# Design review: a minibinder against a Flavobacteriales DUF4286 family protein

The binder covers the edge of a β-sheet on its target, a DUF4286 family protein from Flavobacteriales. This surface comprises an exposed strand, a largely hydrophobic patch on the sheet face, and a neighboring helix with acidic side chains.

Target sequence: MFIYNVTINVEDSIHEKWKKWMIEIHIPEVLETGCFLESRFSQVIVKEESGTTYSIQYLYNDKEDFKVYEQLYAEELRNKTEDLFGGKYVAFRTTLDIIDIKNKKSL

Starting binder sequence: SNETPLEVVERITAETVPPVLTVDIKAVRIPKSSAGSDMLSVRIAITVNEEKAAGLTDEEIEQKEFEFLLRLGNRLKAEFGISVDITVV

Predicted complex (target, then binder):
């Protein structure tokens, strides 16, 4: 299993509107593609020069799911973000191969 | 400046990259959104210079990579005046 990680630094001027839009609209639209199993949206705890940094992690089963996402959906969904918030963010994207997952026992 | 977008990204990347990292720029594009706004799209590969990274932990190297990507993105946004999207391949 793999993670598609998106790290975004957003300017203060769009921060509240962007965060609400991410939670209510954008992340649900990414999941509706059927390419990902779940998402985790977190603020990154780091010393920034400006703005606020977030991470969105999308879990997916295999490389074919992500290849489908990139070929069919990624550009359209990135264009929606740019249409609403253009000039006000920086994003960088990485993929992670999950080596091991451990869970604390219930109880 | 008479620099192309690629030449600007190359210069700013060289000025920003820490000694422990080597960056290979794979592509630089400025696609337009459906609303006509521009976005700078950069694809890069990052390699750790093992000799210069000697004595650093894996966590310290990851932190340097993260800080580099944020700094690069912010400098490119300031230079181009548009949003920046960096893909690490």
């Amino acid at each position: 299993m793999f993670i598609y990680n998106v790290t975004i630094n957003v300017e203060d001027s769009i921060h509240e509107k962007w965060k609400k839009w991410m939670i209510e609209i954008h992340i649900p639209e990414v999941l509706e593609t059927g390419c990902f199993l779940e998402s985790r949206f977190s603020q990154v705890i780091v010393k920034e020069e400006s703005g606020t940094t977030y991470s969105i992690q999308y879990l997916y089963n295999d490389k074919e799911d992500f290849k489908v996402y990139e070929q069919l959906y990624a550009e359209e969904l990135r264009n929606k973000t740019e249409d609403l918030f253009g000039g006000k963010y920086v994003a960088f994207r990485t993929t992670l191969d999950i080596i091991d997952i451990k869970n604390k026992k219930s109880l | 400046s008479n620099e192309t977008p690629l030449e600007v990204v190359e210069r700013i990347t060289a000025e920003t990259v820490p000694p422990v990292l080597t960056v290979d720029i794979k592509a630089v594009r400025i696609p337009k959104s459906s609303a006509g706004s521009d976005m700078l799209s950069v694809r890069i590969a990052i390699t750790v210079n093992e000799e210069k990274a000697a004595g650093l932990t894996d966590e310290e190297i990851e932190q340097k990579e993260f800080e580099f990507l944020l700094r690069l993105g912010n400098r490119l946004k300031a230079e181009f005046g548009i949003s920046v999207d960096i893909t690490v391949v």

The binder's strand 3 pairs with the target backbone at A91 and R93, its helix 2 lies across target V90 and F92, and the region joining its strands 1 and 2 meets target E82 and D83. All structures and binding effects here come from computation, not measurement. Each variant is built on, and compared with, the reference, meaning the best design up to that point.

## Helix 2 and the sheet face

The first variant is L69F + I82L + V84T. Binder L69 rests on target F92, I82 grazes target G87, and V84 lies against target V90. The ranking is essentially unchanged, so the starting design remains the reference. F69 and L82 keep the same partners, while T84 loses the side-chain packing but retains its backbone bond to target A91, which may be enough.

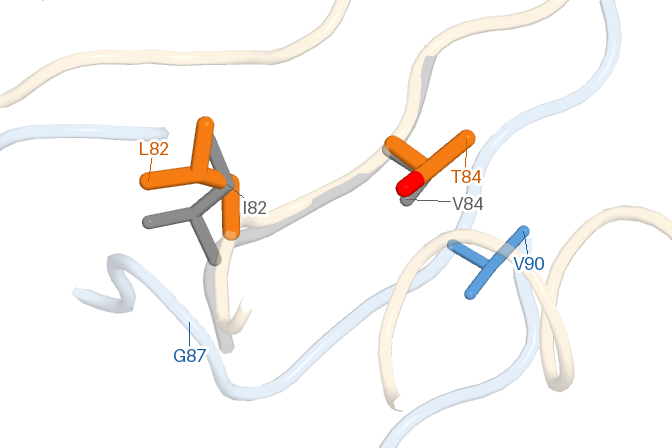
V84T and I82L beside target G87 and V90, with old side chains in gray, new ones in orange and target residues in blue. Throughout, dashed lines are the polar contacts of just the one model drawn; the text goes by what most predictions agree on, which may be fewer bonds.

N74L replaces a helix 2 asparagine that only brushes target N9 and V90. The variant ranks higher and becomes the reference. L74 is still in light contact, now with target S50 too, and binder K77 gains packing against target Y89. A nonpolar side chain probably suits the rim of the hydrophobic patch, and leucine also favors a helix more than asparagine does.

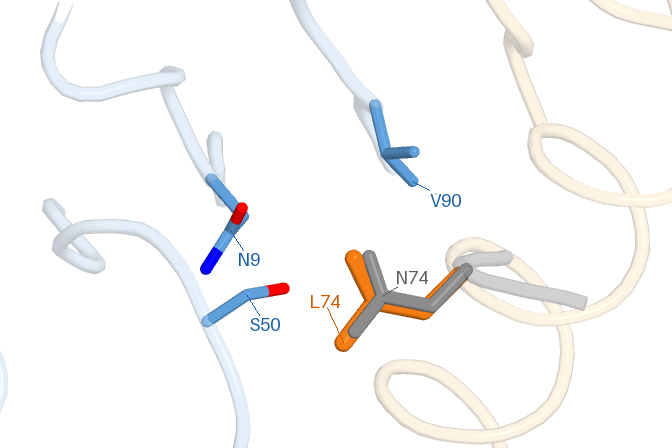
N74L with target N9, S50 and V90.

In D38K + G73A, both original residues make marginal contact: D38, in strand 2, with target E82, and G73, in helix 2, with target V90. The predicted effect is positive, and both changes carry forward. Binder A73 and L74 now pack against target V90, while K38 stays peripheral. Reversing a negative charge near the acidic helix could help, as could the added methyl group, but the two are not separated.

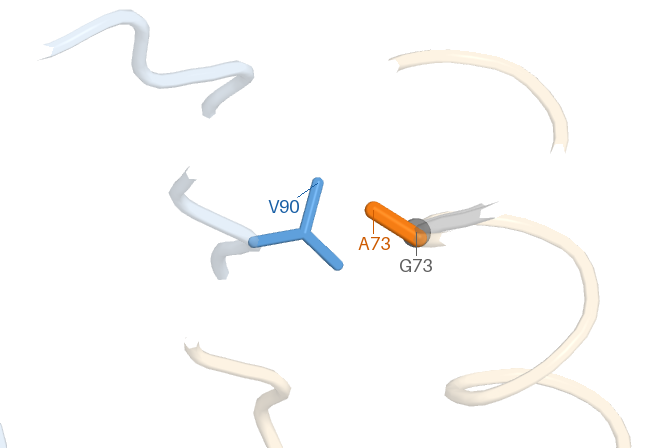
G73A next to target V90.

## The paired strand and its flanks

L70F + S83N alters a helix 2 leucine that sits on target N9 and F92, and a loop serine that hydrogen-bonds to the backbone of target G87, K88 and Y89. This variant comes out far behind in the prediction and is dropped. F70 adds contact with target V90; N83 bonds to target E82 and Y89 but no longer to G87 or K88. Either larger side chain may fit its site poorly.

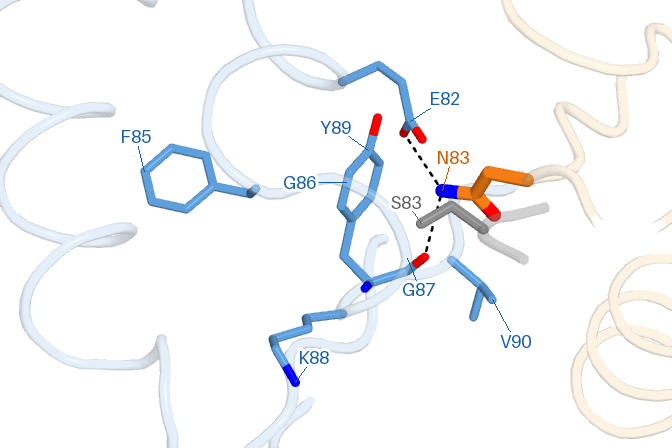
S83N with target E82 and the stretch from F85 to V90.

Next is F66Y + T87Q + V88N. In helix 2, F66 nestles among target T7, V44, V46 and F92; in strand 3, T87 skims target R93 and V88 leans on target T94. By the model, the variant is much less likely to bind, and the reference stands. New hydrogen bonds link Y66 to target E48 and T53, Q87 to target E70, and the N88 backbone to target T94. They may not repay the cost of burying polar groups, though no single change can be blamed.

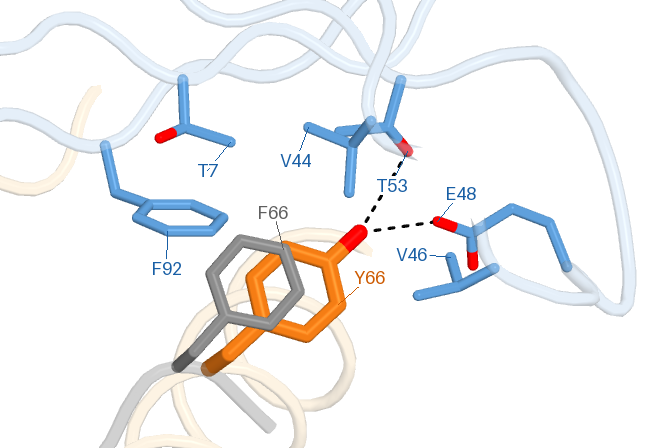
F66Y among target T7, V44, V46, E48, T53 and F92.

## The acidic helix and the sheet edge

S33P + L74T replaces a strand 1 serine, which touches target E82 and hydrogen-bonds to D83, and the leucine on target V90. Binding is predicted to be much weaker, so neither change is kept. P33 has no lasting target contact, T74 hardly reaches target V90, and binder V84 loses its packing there. The missing serine hydroxyl and the thinner hydrophobic cover are both plausible causes.

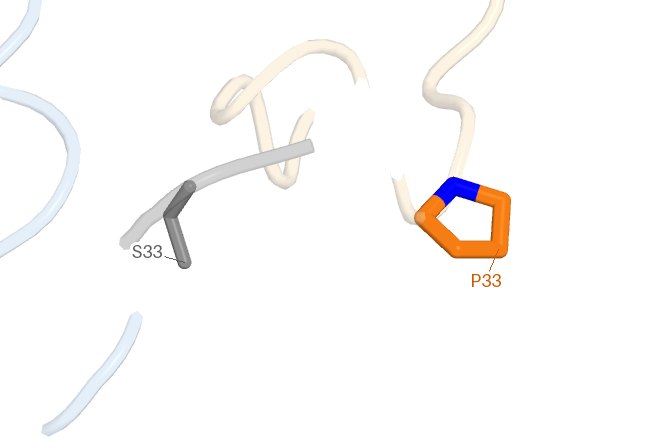
S33P, with the old binder laid onto the new pose and no target residue near enough to draw.

A35L + K38I + I86V involves loop residue A35, whose backbone bonds to target D83; K38, at the fringe of target E82; and strand 3 residue I86, which pairs with target A91 and R93 and presses on F92. The variant ranks lower and is set aside. L35 still touches target D83 but loses the hydrogen bond, while I38 and V86 keep their partners. The lost bond, lost charge or shorter strand side chain could each contribute.

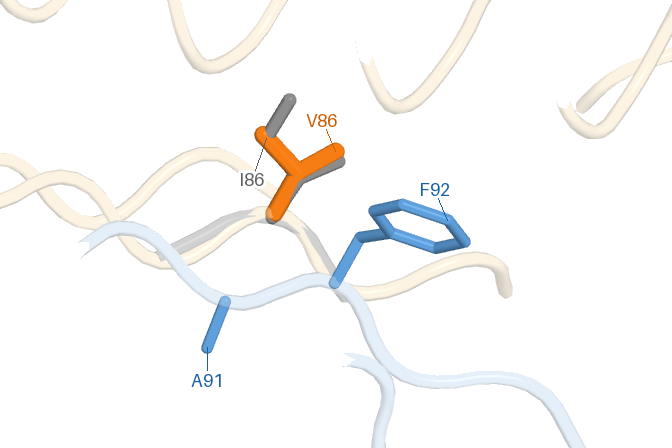
I86V beside target A91 and F92.

K38W + I86V again changes the lysine near target E82 and the isoleucine on target F92, leaving binder A35 alone. The predicted effect is negative, and the reference holds. The new residues keep the same contacts, though binder S37 no longer packs against target E82. This variant and the previous one both remove K38 and shorten I86, so either could underlie the decline.

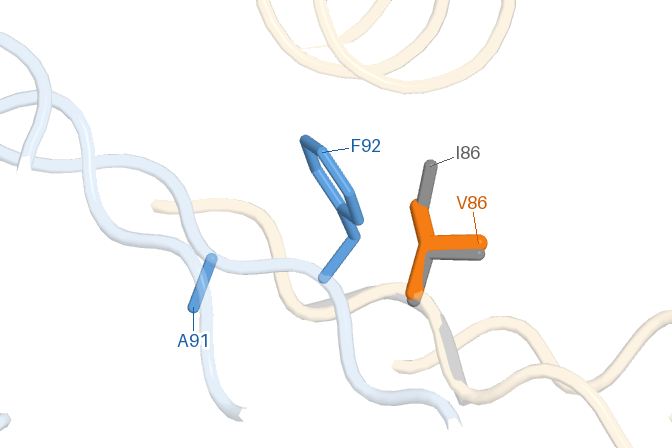
I86V with target A91 and F92.

## The periphery and the hydrophobic center

E10Q changes a helix 1 residue that has no persistent contact with the target. It comes out ahead in the prediction and joins the reference. Q10 also stays clear of the target, so contacts do not explain the gain. One possibility is that a less negative binder better suits this partly acidic surface.

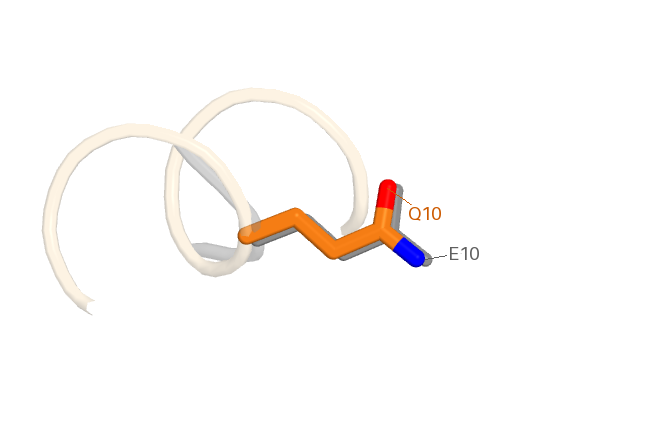
E10Q, with no target residue close enough to show.

A73E + L74A + I86L changes the helix 2 pair resting on target V90 and the isoleucine on target F92. The variant ranks far lower and is discarded. The model cannot place this binder reliably, so no new contacts can be read. A charge against valine, lost leucine bulk and a poorer strand former might each disrupt the center of the interface.

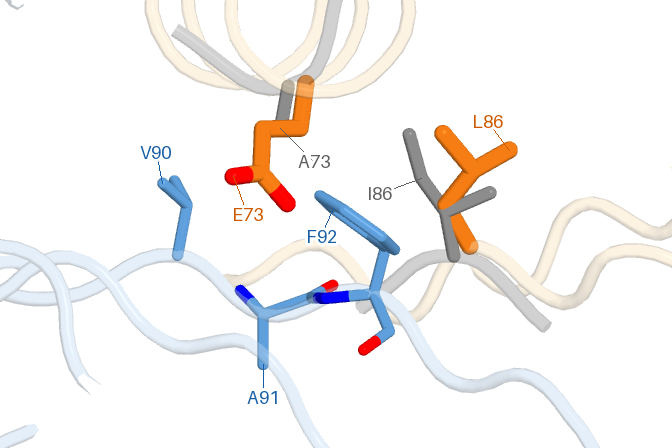
I86L and A73E with target V90, A91 and F92.

In L69M + L70V + D85S, both leucines originally cover target F92, with L70 also reaching target N9, and strand 3 residue D85 forms a salt bridge with target R93. The predicted effect is strongly negative, and nothing carries forward. M69 and V70 stay on target F92, but the N9 contact disappears, and S85 offers target R93 only a hydrogen bond. Binder A35 also leaves target D83. Reduced packing and the lost charge pair are the likely suspects.

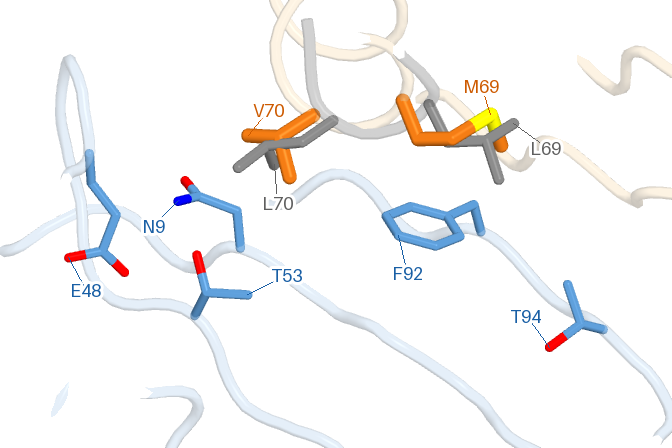
L70V and L69M among target N9, E48, T53, F92 and T94.

P31K + I82Q + T87Q works at the margins: P31, in strand 1, has no stable target contact, I82 grazes target G87, and T87 just reaches target R93. The variant is predicted to bind more tightly and becomes the reference. The new side chains remain peripheral, with Q87 brushing target E70, R78 and R93. Binder S34 gains hydrogen bonds to target N79 and D83, while binder S83 loses those to target K88 and Y89. Removing proline may let the nearby loop settle, but that change is not isolated.

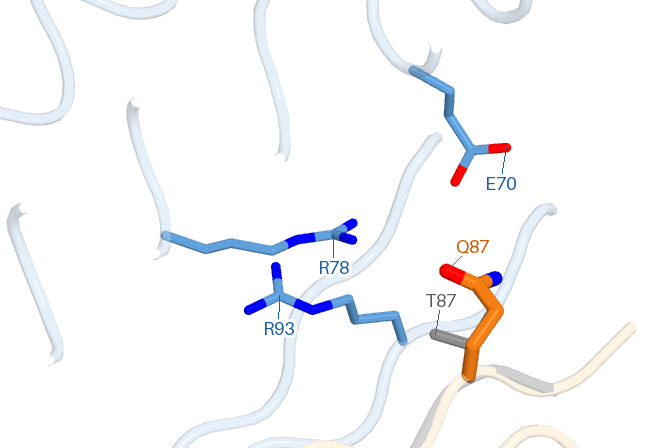
T87Q near target E70, R78 and R93.

## Along the contact face of helix 2

L70F, now on its own, enlarges the leucine lying on target N9 and F92. It ranks lower, so leucine stays. F70 touches target N9 and T53 but not F92, and binder F66 loses contact with target V44. The ring seems too bulky here; since the valine-containing variant also falls behind, the site may favor leucine's size and shape.

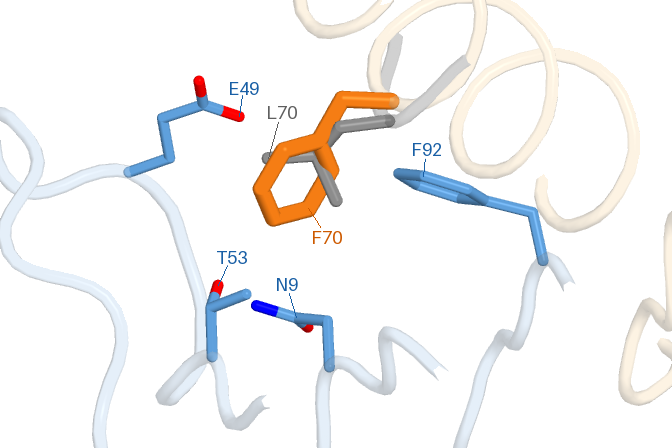
L70F with target N9, E49, T53 and F92.

L74F puts a ring where leucine contacts target N9 and V90. The prediction is about level, and the reference keeps L74. F74 holds on to target N9 but not V90, and binder K77 gains a hydrogen bond to the backbone of target G87. This rim position apparently has room for either large hydrophobic residue.

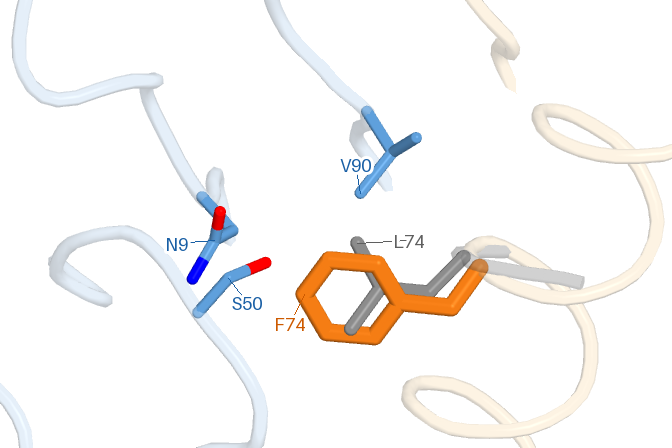
L74F beside target N9, S50 and V90.

L69P + K77I replaces a leucine on target F92 and a helix 2 lysine that lies along target K88, Y89 and V90 and forms a salt bridge with target E11. By the model, binding is far less likely, and the variant is dropped. No dependable bound arrangement emerges. Proline probably distorts the helix and isoleucine cannot make the salt bridge, but their shares are unknown.

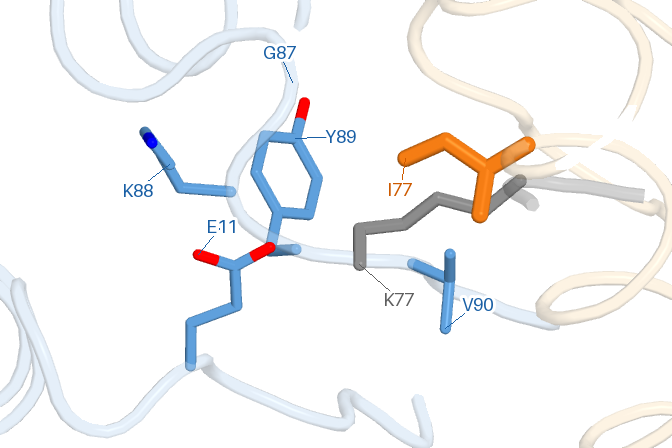
K77I with target E11, G87, K88, Y89 and V90.

## The loops and the area around target V90

S83H changes the loop serine that bonds to target E82 and the G87 backbone and touches target Y89. The variant falls far behind in the prediction, and serine is retained. H83 lies against target E82, Y89 and V90 and bonds to the Y89 backbone instead, while binder S34 loses its bonds to target N79 and D83. As with asparagine, a larger residue probably cannot reproduce serine's close fit against the target loop.

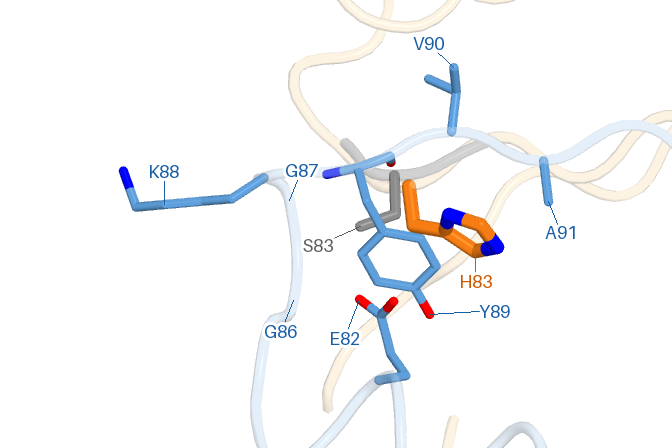
S83H with target E82 and the stretch from G86 to A91.

A35K + Q82R places positive charges where alanine meets target D83 and glutamine skims target G87. The ranking hardly moves, and neither change is adopted. K35 and R82 keep the old contacts without forming salt bridges. Binder S34 loses its bonds to target N79 and D83, while binder S83 regains those to target K88 and Y89, perhaps an even trade.

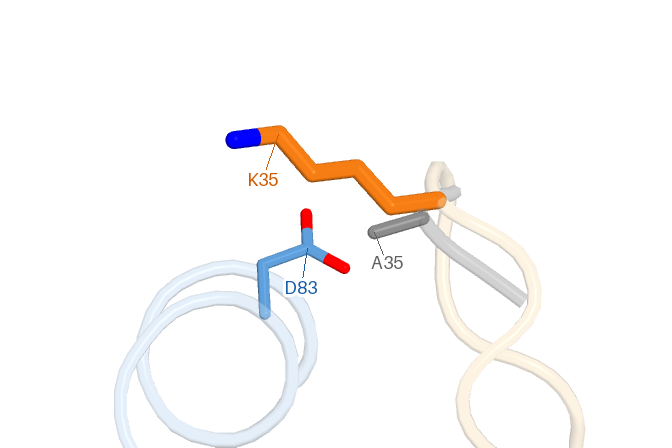
A35K next to target D83.

K52R + A73G changes a loop lysine with no regular target contact and the alanine on target V90. The predicted effect is neutral, leaving the reference in place. R52 remains uninvolved, G73 only grazes target V90, and binder L74 loses its packing there. The alanine methyl thus looks dispensable, which suggests, without proving, that D38K matters more in the earlier paired change.

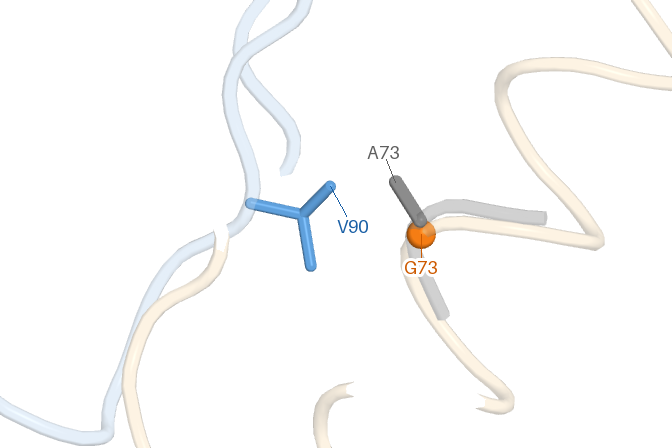
A73G beside target V90.

## The whole interface

The best design carries E10Q + P31K + D38K + G73A + N74L + I82Q + T87Q. It ranks far above the starting binder, and its interface is predicted with confidence.

Final binder sequence: SNETPLEVVQRITAETVPPVLTVDIKAVRIKKSSAGSKMLSVRIAITVNEEKAAGLTDEEIEQKEFEFLLRLALRLKAEFGQSVDIQVV

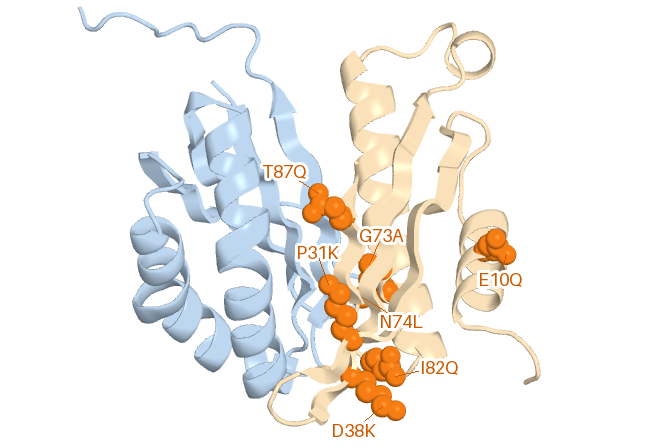
The final complex, with the target in pale blue, the binder in pale orange and side chains that differ from the start as orange spheres.

The predictions favor a binder that extends the target's sheet through the backbone of V84, I86 and V88 and covers the patch around target F92 with hydrophobic side chains. Binder F66, L69, L70 and I86 supply that cover. Position 70 prefers leucine to phenylalanine, whereas position 74 accepts either and does better with leucine than asparagine. Position 73 is comfortable with alanine or glycine.

Around this core, the favored designs keep a small serine at binder position 83, binder S33 against the acidic helix, and salt bridges from binder K77 to target E11 and from binder D85 to target R93. Removing negative charge outside the core also appears helpful, most directly at binder position 10.

The clearest changes to avoid are S83H and L70F, each unfavorable alone. Others are suspect only from combined variants: proline at binder positions 33 or 69, glutamate at 73, small residues at 74, added polarity at 66 or 88, replacement of K38 or I86, and loss of either salt bridge. Extra hydrogen bonds do not reliably raise a design's rank; the predictions favor preserving the close fit of the core while adjusting its edges.